A minibinder against a Mammaliicoccus DUF4440 protein

Target, a DUF4440 domain-containing protein from Mammaliicoccus: MTFIKQQFYELEISHLNANNREDKDIILNLLDENFKEIGKSGKIIKKSDIENNSLHTFEYKISEFVTEKIQKGIVLVTYKLFNETDNVTTNRSTLWIRKNSEWKMRFHQGTII

Starting minibinder, 79 residues: DPGAVASLTLEEMLAADLPEDKPAPWYAVAMEKDGQLIVYFYPRITKKEVIAKYNALEKEYKAKGFTNFRIPAPARLLK

Here is the predicted structure of the unmutated complex.
Amino acid sequence: MTFIKQQFYELEISHLNANNREDKDIILNLLDENFKEIGKSGKIIKKSDIENNSLHTFEYKISEFVTEKIQKGIVLVTYKLFNETDNVTTNRSTLWIRKNSEWKMRFHQGTII
Amino acid sequence: DPGAVASLTLEEMLAADLPEDKPAPWYAVAMEKDGQLIVYFYPRITKKEVIAKYNALEKEYKAKGFTNFRIPAPARLLK
């Protein structure tokens, strides 16, 4: 596994792991101020929505994990996620941008398949 | 970095000074084949439980040609 693939799968795990107050702060620190998500229902989610809402945790399986360097400081990640709790599978895309020597999540989308 | 991840081998996990029966926020099991990465994520799972998951998954996926089995964990648990 390449260094960049390992780095980004670890970032994606950090994003997916929010399930309490400590995890919420970790998630919020990962998000760019202009973060936007399109959820599997089609609902648009912004950083402020995560600040004001409960986060949910579940057992899941990640597969088909791909990273693509679009340019310096911009990486596109795609993967398949199977939620073991509700048996729903989604394809996920994440756009990561480099800011101040940190990777920040600029965009995330899940689509039911 | 409070969100950092450490990916442990089974040997490193067994040697880690972590409680056997107290749930961590999460552990995971990761493996790969020809650049194909698979990760199973378990929230609120104990060290003892994730080692059992690791052993079962290693048996299943080794038969399918997967290698490089690891146990990702929150790095902040490892001091």
């Amino acid at each position: 596994m390449t260094f960049i693939k390992q780095q980004f799968y670890e970032l994606e795990i950090s994003h997916l792991n929010a399930n309490n107050r400590e995890d919420k702060d970790i998630i919020l620190n990962l998000l760019d101020e202009n973060f936007k998500e399109i959820g599997k229902s089609g609902k648009i989610i912004k950083k402020s929505d995560i600040e004001n809402n409960s986060l949910h945790t579940f057992e899941y399986k990640i597969s088909e994990f791909v990273t693509e360097k679009i340019q310096k400081g911009i990486v596109l990640v795609t993967y398949k996620l199977f939620n073991e709790t509700d048996n729903v599978t989604t394809n996920r895309s994440t756009l990561w941008i480099r800011k101040n020597s940190e990777w920040k999540m600029r965009f995330h989308q899940g689509t039911i398949i | 970095d409070p969100g950092a991840v450490a990916s442990l081998t089974l040997e490193e996990m067994l040697a880690a000074d972590l409680p056997e029966d107290k749930p961590a926020p999460w552990y995971a099991v990761a493996m790969e084949k020809d650049g194909q990465l698979i990760v199973y994520f378990y929230p609120r799972i104990t060290k003892k439980e994730v080692i059992a998951k690791y052993n079962a998954l290693e048996k299943e996926y080794k038969a399918k040609g997967f290698t490089n089995f690891r146990i990702p964990a929150p790095a902040r648990l490892l001091k």

The site combines a helical face of the target, bearing Y9, E10, I13 and N17, with a strand running from Y60 to S63. The binder's third strand pairs with that strand through backbone hydrogen bonds, from V39 to target I62 and from F41 to target Y60. All structures and effects on binding described here are computed, not measured, and may be mistaken. Each step makes one replacement in the parent sequence, the best design up to that point.

1. S7Q, in the binder's first strand, is expected to enhance affinity. Serine hydrogen-bonds to target Y9. Glutamine keeps that bond, lies against the same residue and also bonds to target E10, so its greater reach probably suits this helical face. Q7 enters the parent sequence.

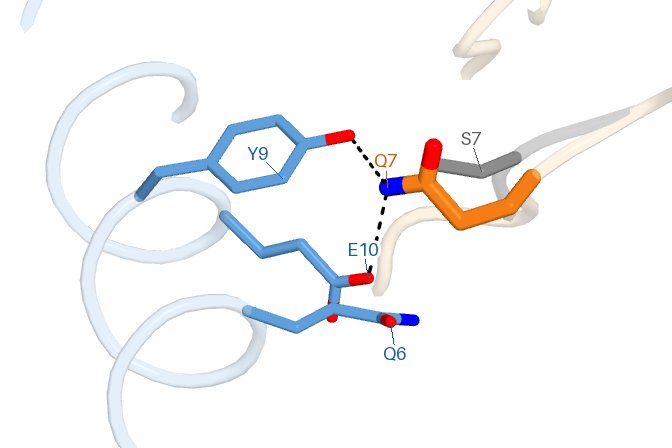
S7Q with target Q6, Y9 and E10; the old side chain is gray, the new one orange and the target's residues blue. In every panel, a dashed line is a polar contact in that particular model; the description keeps to bonds found in a majority of the models.

2. The replacement R70L, in the fourth strand, is predicted to be neutral. Neither side chain makes a lasting contact with the target, which may be why the charge matters little. The parent sequence keeps R70.

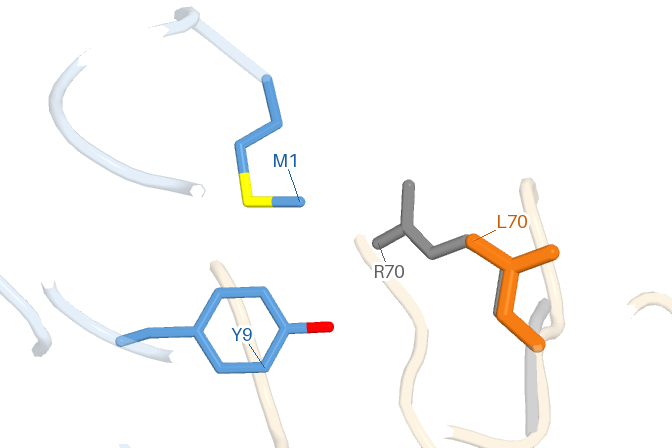
R70L with target M1 and Y9.

3. With L37V, in the third strand, predicted binding is weaker. Leucine rests against target M1, Y9 and F65, whereas valine reaches only M1. The shorter side chain appears to give up useful hydrophobic contact with the aromatic rings, and L37 stays.

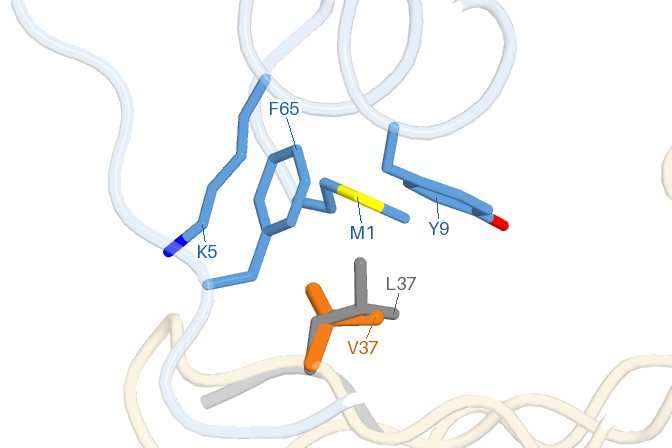
L37V with target M1, K5, Y9 and F65.

4. Y40L, also in the third strand, is expected to reduce affinity greatly. Both residues meet target K61, but a flat ring may support the long lysine side chain better than leucine can. Binder E32 also loses its packing against target M1. Y40 is retained.

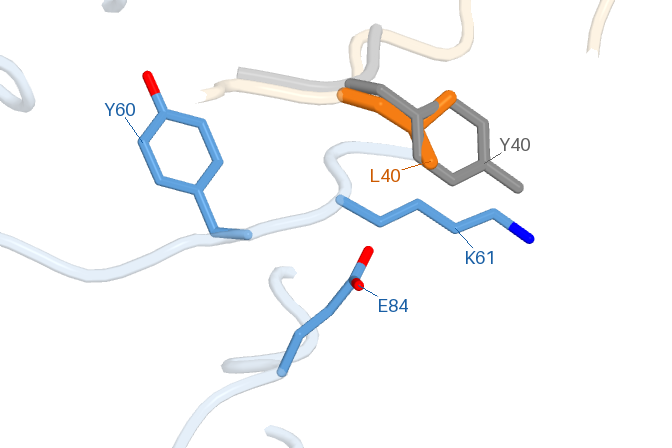
Y40L with target Y60, K61 and E84.

5. The loop replacement R76Q is predicted to diminish binding. Arginine forms a salt bridge with target D23, while neutral glutamine finds no stable partner. The missing charge pair is the likely cause, and R76 remains.

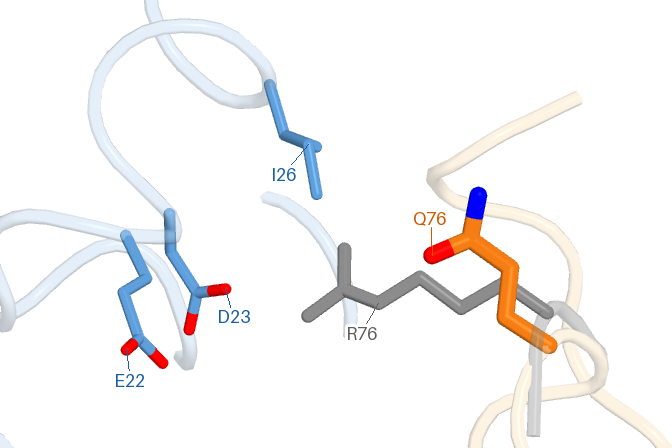
R76Q with target E22, D23 and I26.

6. I38F, in the third strand, is predicted to be strongly deleterious. Isoleucine only grazes target K61, I62 and S63, whereas phenylalanine presses against K61 and S63. The added contact does not explain the loss, although a β-branched residue may better support the paired strand. I38 is kept.

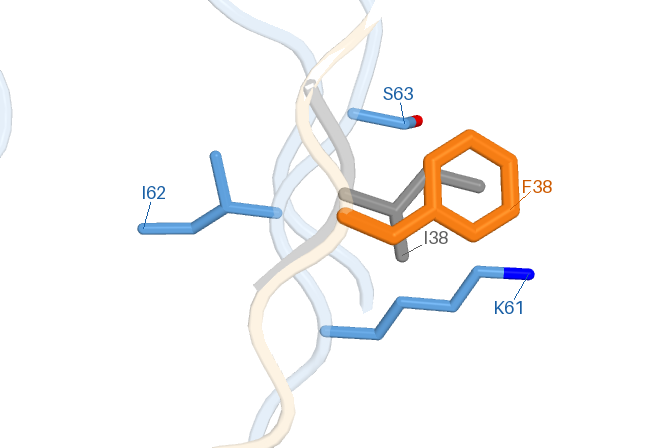
I38F with target K61, I62 and S63.

7. L37F is expected to hurt binding. The ring keeps contact with target Y9 and gains K5, but gives up M1 and F65. A rigid aromatic group seems to fit this hydrophobic patch less well than leucine, which stays.

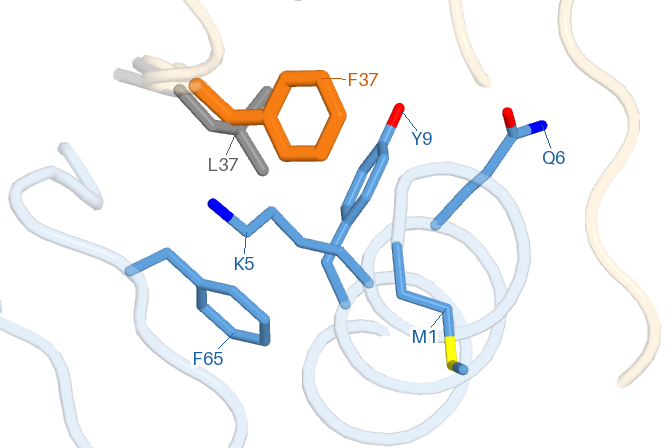
L37F with target M1, K5, Q6, Y9 and F65.

8. Predicted binding is much weaker with L37M. Methionine preserves the contacts with target M1, Y9 and F65 and adds K5, while binder E32 loses its hydrogen bond to the backbone of target M1. That loss and the cost of ordering a flexible side chain may contribute, but neither clearly accounts for so large an effect. The parent sequence is unchanged.

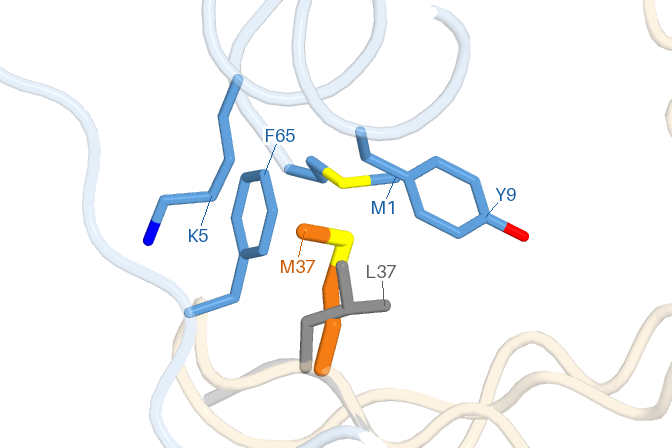
L37M with target M1, K5, Y9 and F65.

9. R44E, in the loop after the third strand, is expected to reduce affinity sharply. Arginine only brushes target N19, and the glutamate variant cannot be placed reliably on the target. Repulsion from acidic target residues is conceivable, but there are no contacts to confirm it. R44 stays.

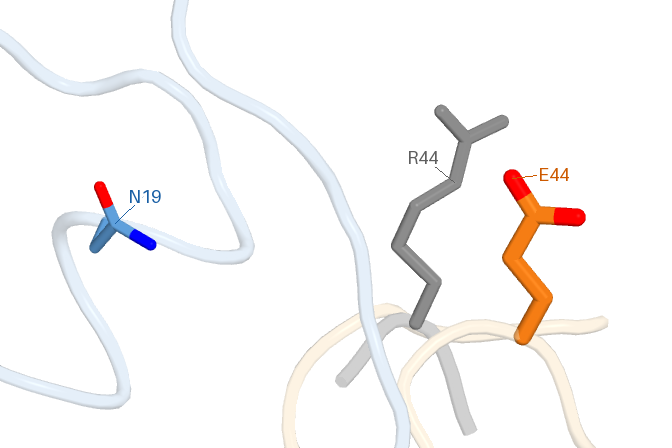
R44E with target N19.

10. V39Y, in the third strand, is predicted to be deleterious. Tyrosine keeps valine's contact with target Y9 and backbone bond to I62, adds packing against I13, Y60 and I62, and hydrogen-bonds to N17. However, binder V5 leaves target E10, and binder Q7 loses its bonds to target Y9 and E10. The bulky ring seems to gain its contacts at the first strand's expense, and V39 remains.

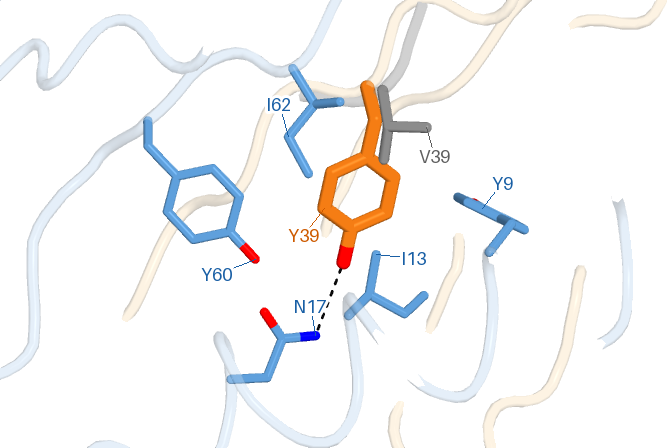
V39Y with target Y9, I13, N17, Y60 and I62.

11. In the second strand, W26T is predicted to diminish binding greatly. Tryptophan covers target I13 and N17, whereas threonine meets N17, N20 and R21. Binder V5 moves from target E10 to N17, and binder P25 and F41 pick up target R21 and L16, respectively. The hydrogen bonds from binder Q7 to target E10 and from binder E32 to target M1 disappear. This rearrangement suggests that the large indole sets the binder's position along the helix. W26 is retained.

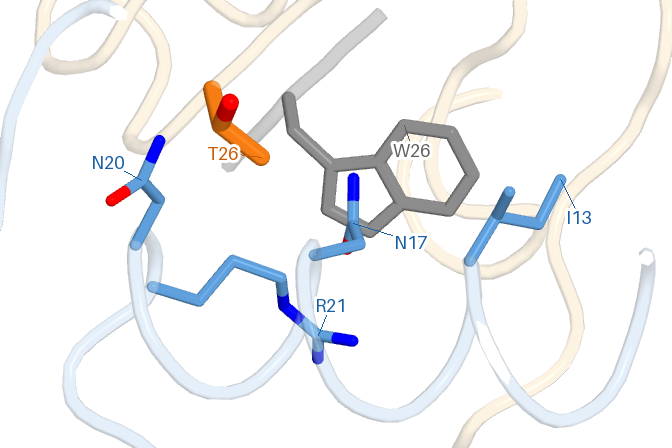
W26T with target I13, N17, N20 and R21.

12. Y42F, in the third strand, gives weaker predicted binding. Either ring lies against target E59, so the contacts leave the apparent value of the hydroxyl unexplained. The parent sequence keeps Y42.

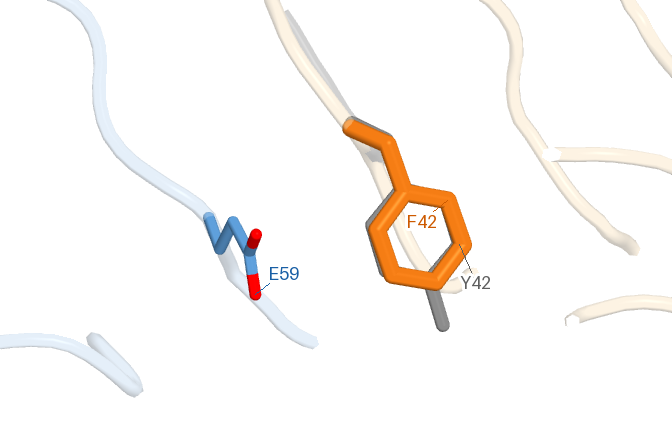
Y42F with target E59.

13. Y40Q is expected to hurt binding severely. Glutamine still touches target K61 and adds hydrogen bonds to target E84 and the backbone of Y60. Such bonds compete with water and apparently cannot make up for the aromatic surface. The replacement is discarded.

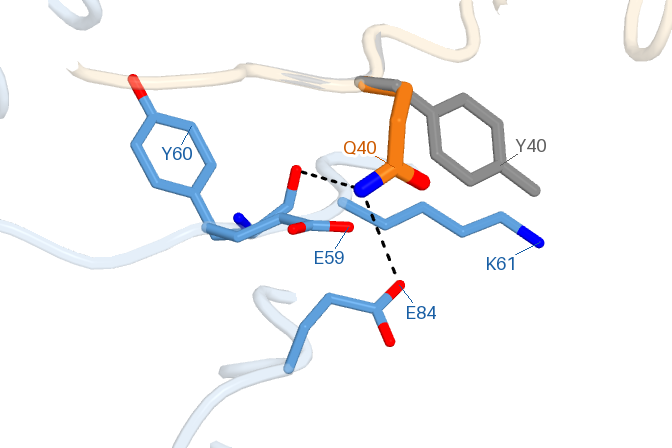
Y40Q with target E59, Y60, K61 and E84.

14. With Y40T, predicted binding is far weaker. The variant has no dependable bound arrangement to compare with tyrosine's contact on target K61. Threonine generally suits strands, but like leucine and glutamine it lacks the ring that this position seems to need. Y40 stays.

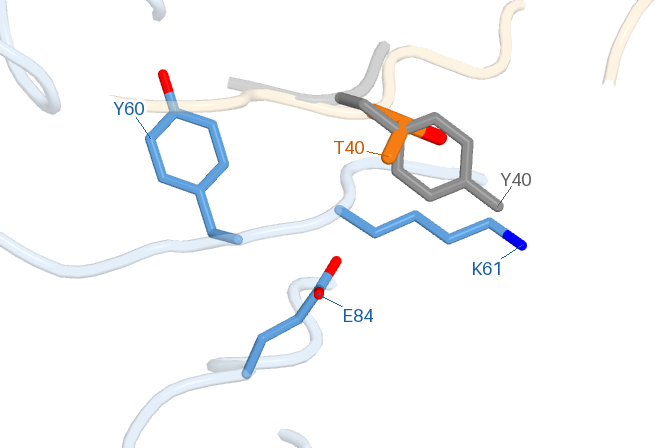
Y40T with target Y60, K61 and E84.

15. P72A, in the fourth strand, is expected to leave affinity about the same. Proline and alanine both merely skim target Y9, consistent with a peripheral role. P72 is kept.

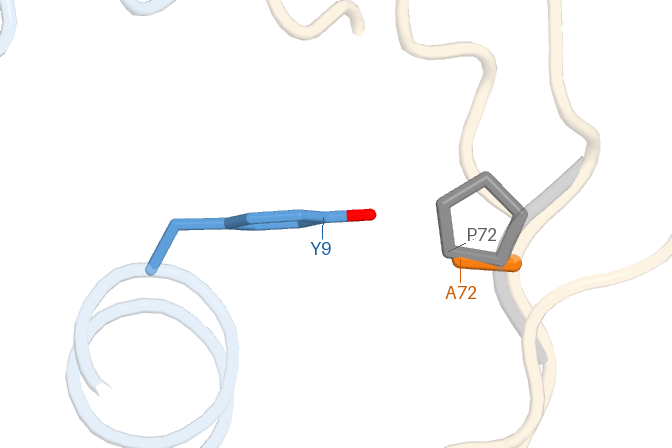
P72A with target Y9.

16. F41S, in the third strand, is predicted to boost binding. Phenylalanine lies against target I13, N17 and Y60. Serine gives up I13, keeps both the packing and the backbone bond with Y60, and forms a hydrogen bond to N17. A small hydroxyl group probably complements that amide better than a bulky nonpolar ring does. S41 joins Q7 in the parent sequence.

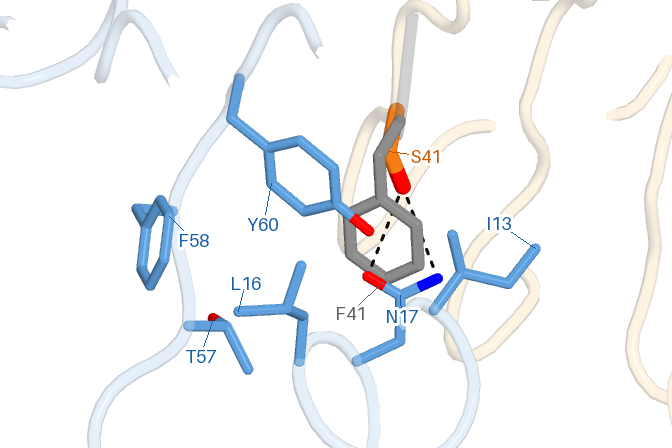
F41S with target I13, L16, N17, T57, F58 and Y60.

17. Near the binder's amino terminus, P2K is predicted to be neutral. Proline rests on target I26, while lysine has no persistent partner, and the backbone bond from binder G3 to target S14 is lost too. These loop contacts seem to contribute little. P2 remains.

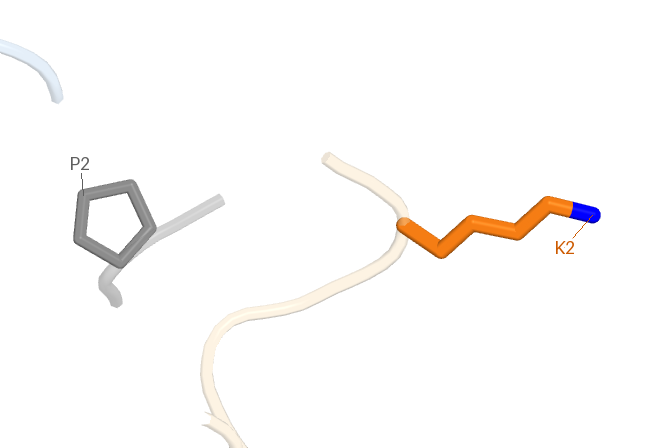
P2K, with the old binder laid onto the new pose and no target residue near enough to draw.

18. L37Y is expected to reduce affinity. In the current parent sequence, leucine contacts target Y9 and F65. Tyrosine exchanges F65 for M1, and binder Q7 loses its hydrogen bond to target Y9. As in step 7, a ring appears to fit poorly here, and L37 stays.

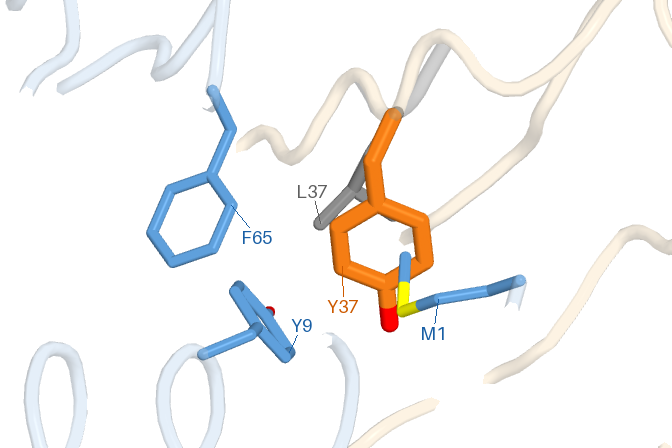
L37Y with target M1, Y9 and F65.

19. Predicted binding is essentially unchanged by L37I. Isoleucine keeps target Y9 and trades F65 for M1 and K5, so contact with F65 is evidently not indispensable. Taken together, the replacements here suggest a preference for a branched aliphatic side chain of leucine's size. The parent sequence retains L37.

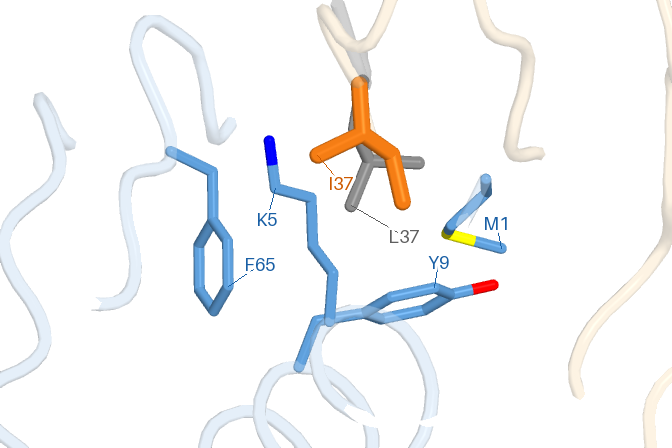
L37I with target M1, K5, Y9 and F65.

The best design overall carries S7Q and F41S, and its predicted binding is far stronger than that of the starting design, with a confidently modelled interface.

Final sequence: DPGAVAQLTLEEMLAADLPEDKPAPWYAVAMEKDGQLIVYSYPRITKKEVIAKYNALEKEYKAKGFTNFRIPAPARLLK

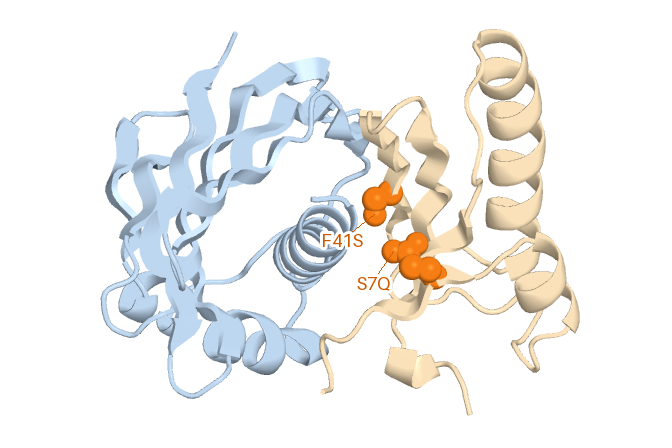
The final complex, with the target pale blue, the binder pale orange and the side chains from S7Q and F41S as orange spheres.

The predictions favor a binder that pairs its backbone with target I62 and Y60 through positions 39 and 41. Along that binder strand they prefer leucine or isoleucine at 37, isoleucine over phenylalanine at 38, and compact valine at 39. Tyrosine is favored at 40 and 42, against target K61 and E59, and a small polar serine at 41, facing target N17. Elsewhere on the binder, they favor a glutamine at 7 that reaches target Y9 and E10, a broad tryptophan at 26 over target I13 and N17, and a positive charge at 76 opposite target D23. Binder positions 2, 70 and 72 tolerate the replacements tried.

The predictions argue against removing the rings at binder positions 26 and 40, adding rings at 37, 38 or 39, placing valine or methionine at 37, and reversing the charge at 44. Extra contacts alone are a poor guide: several replacements touch more of the target and are still expected to bind less well.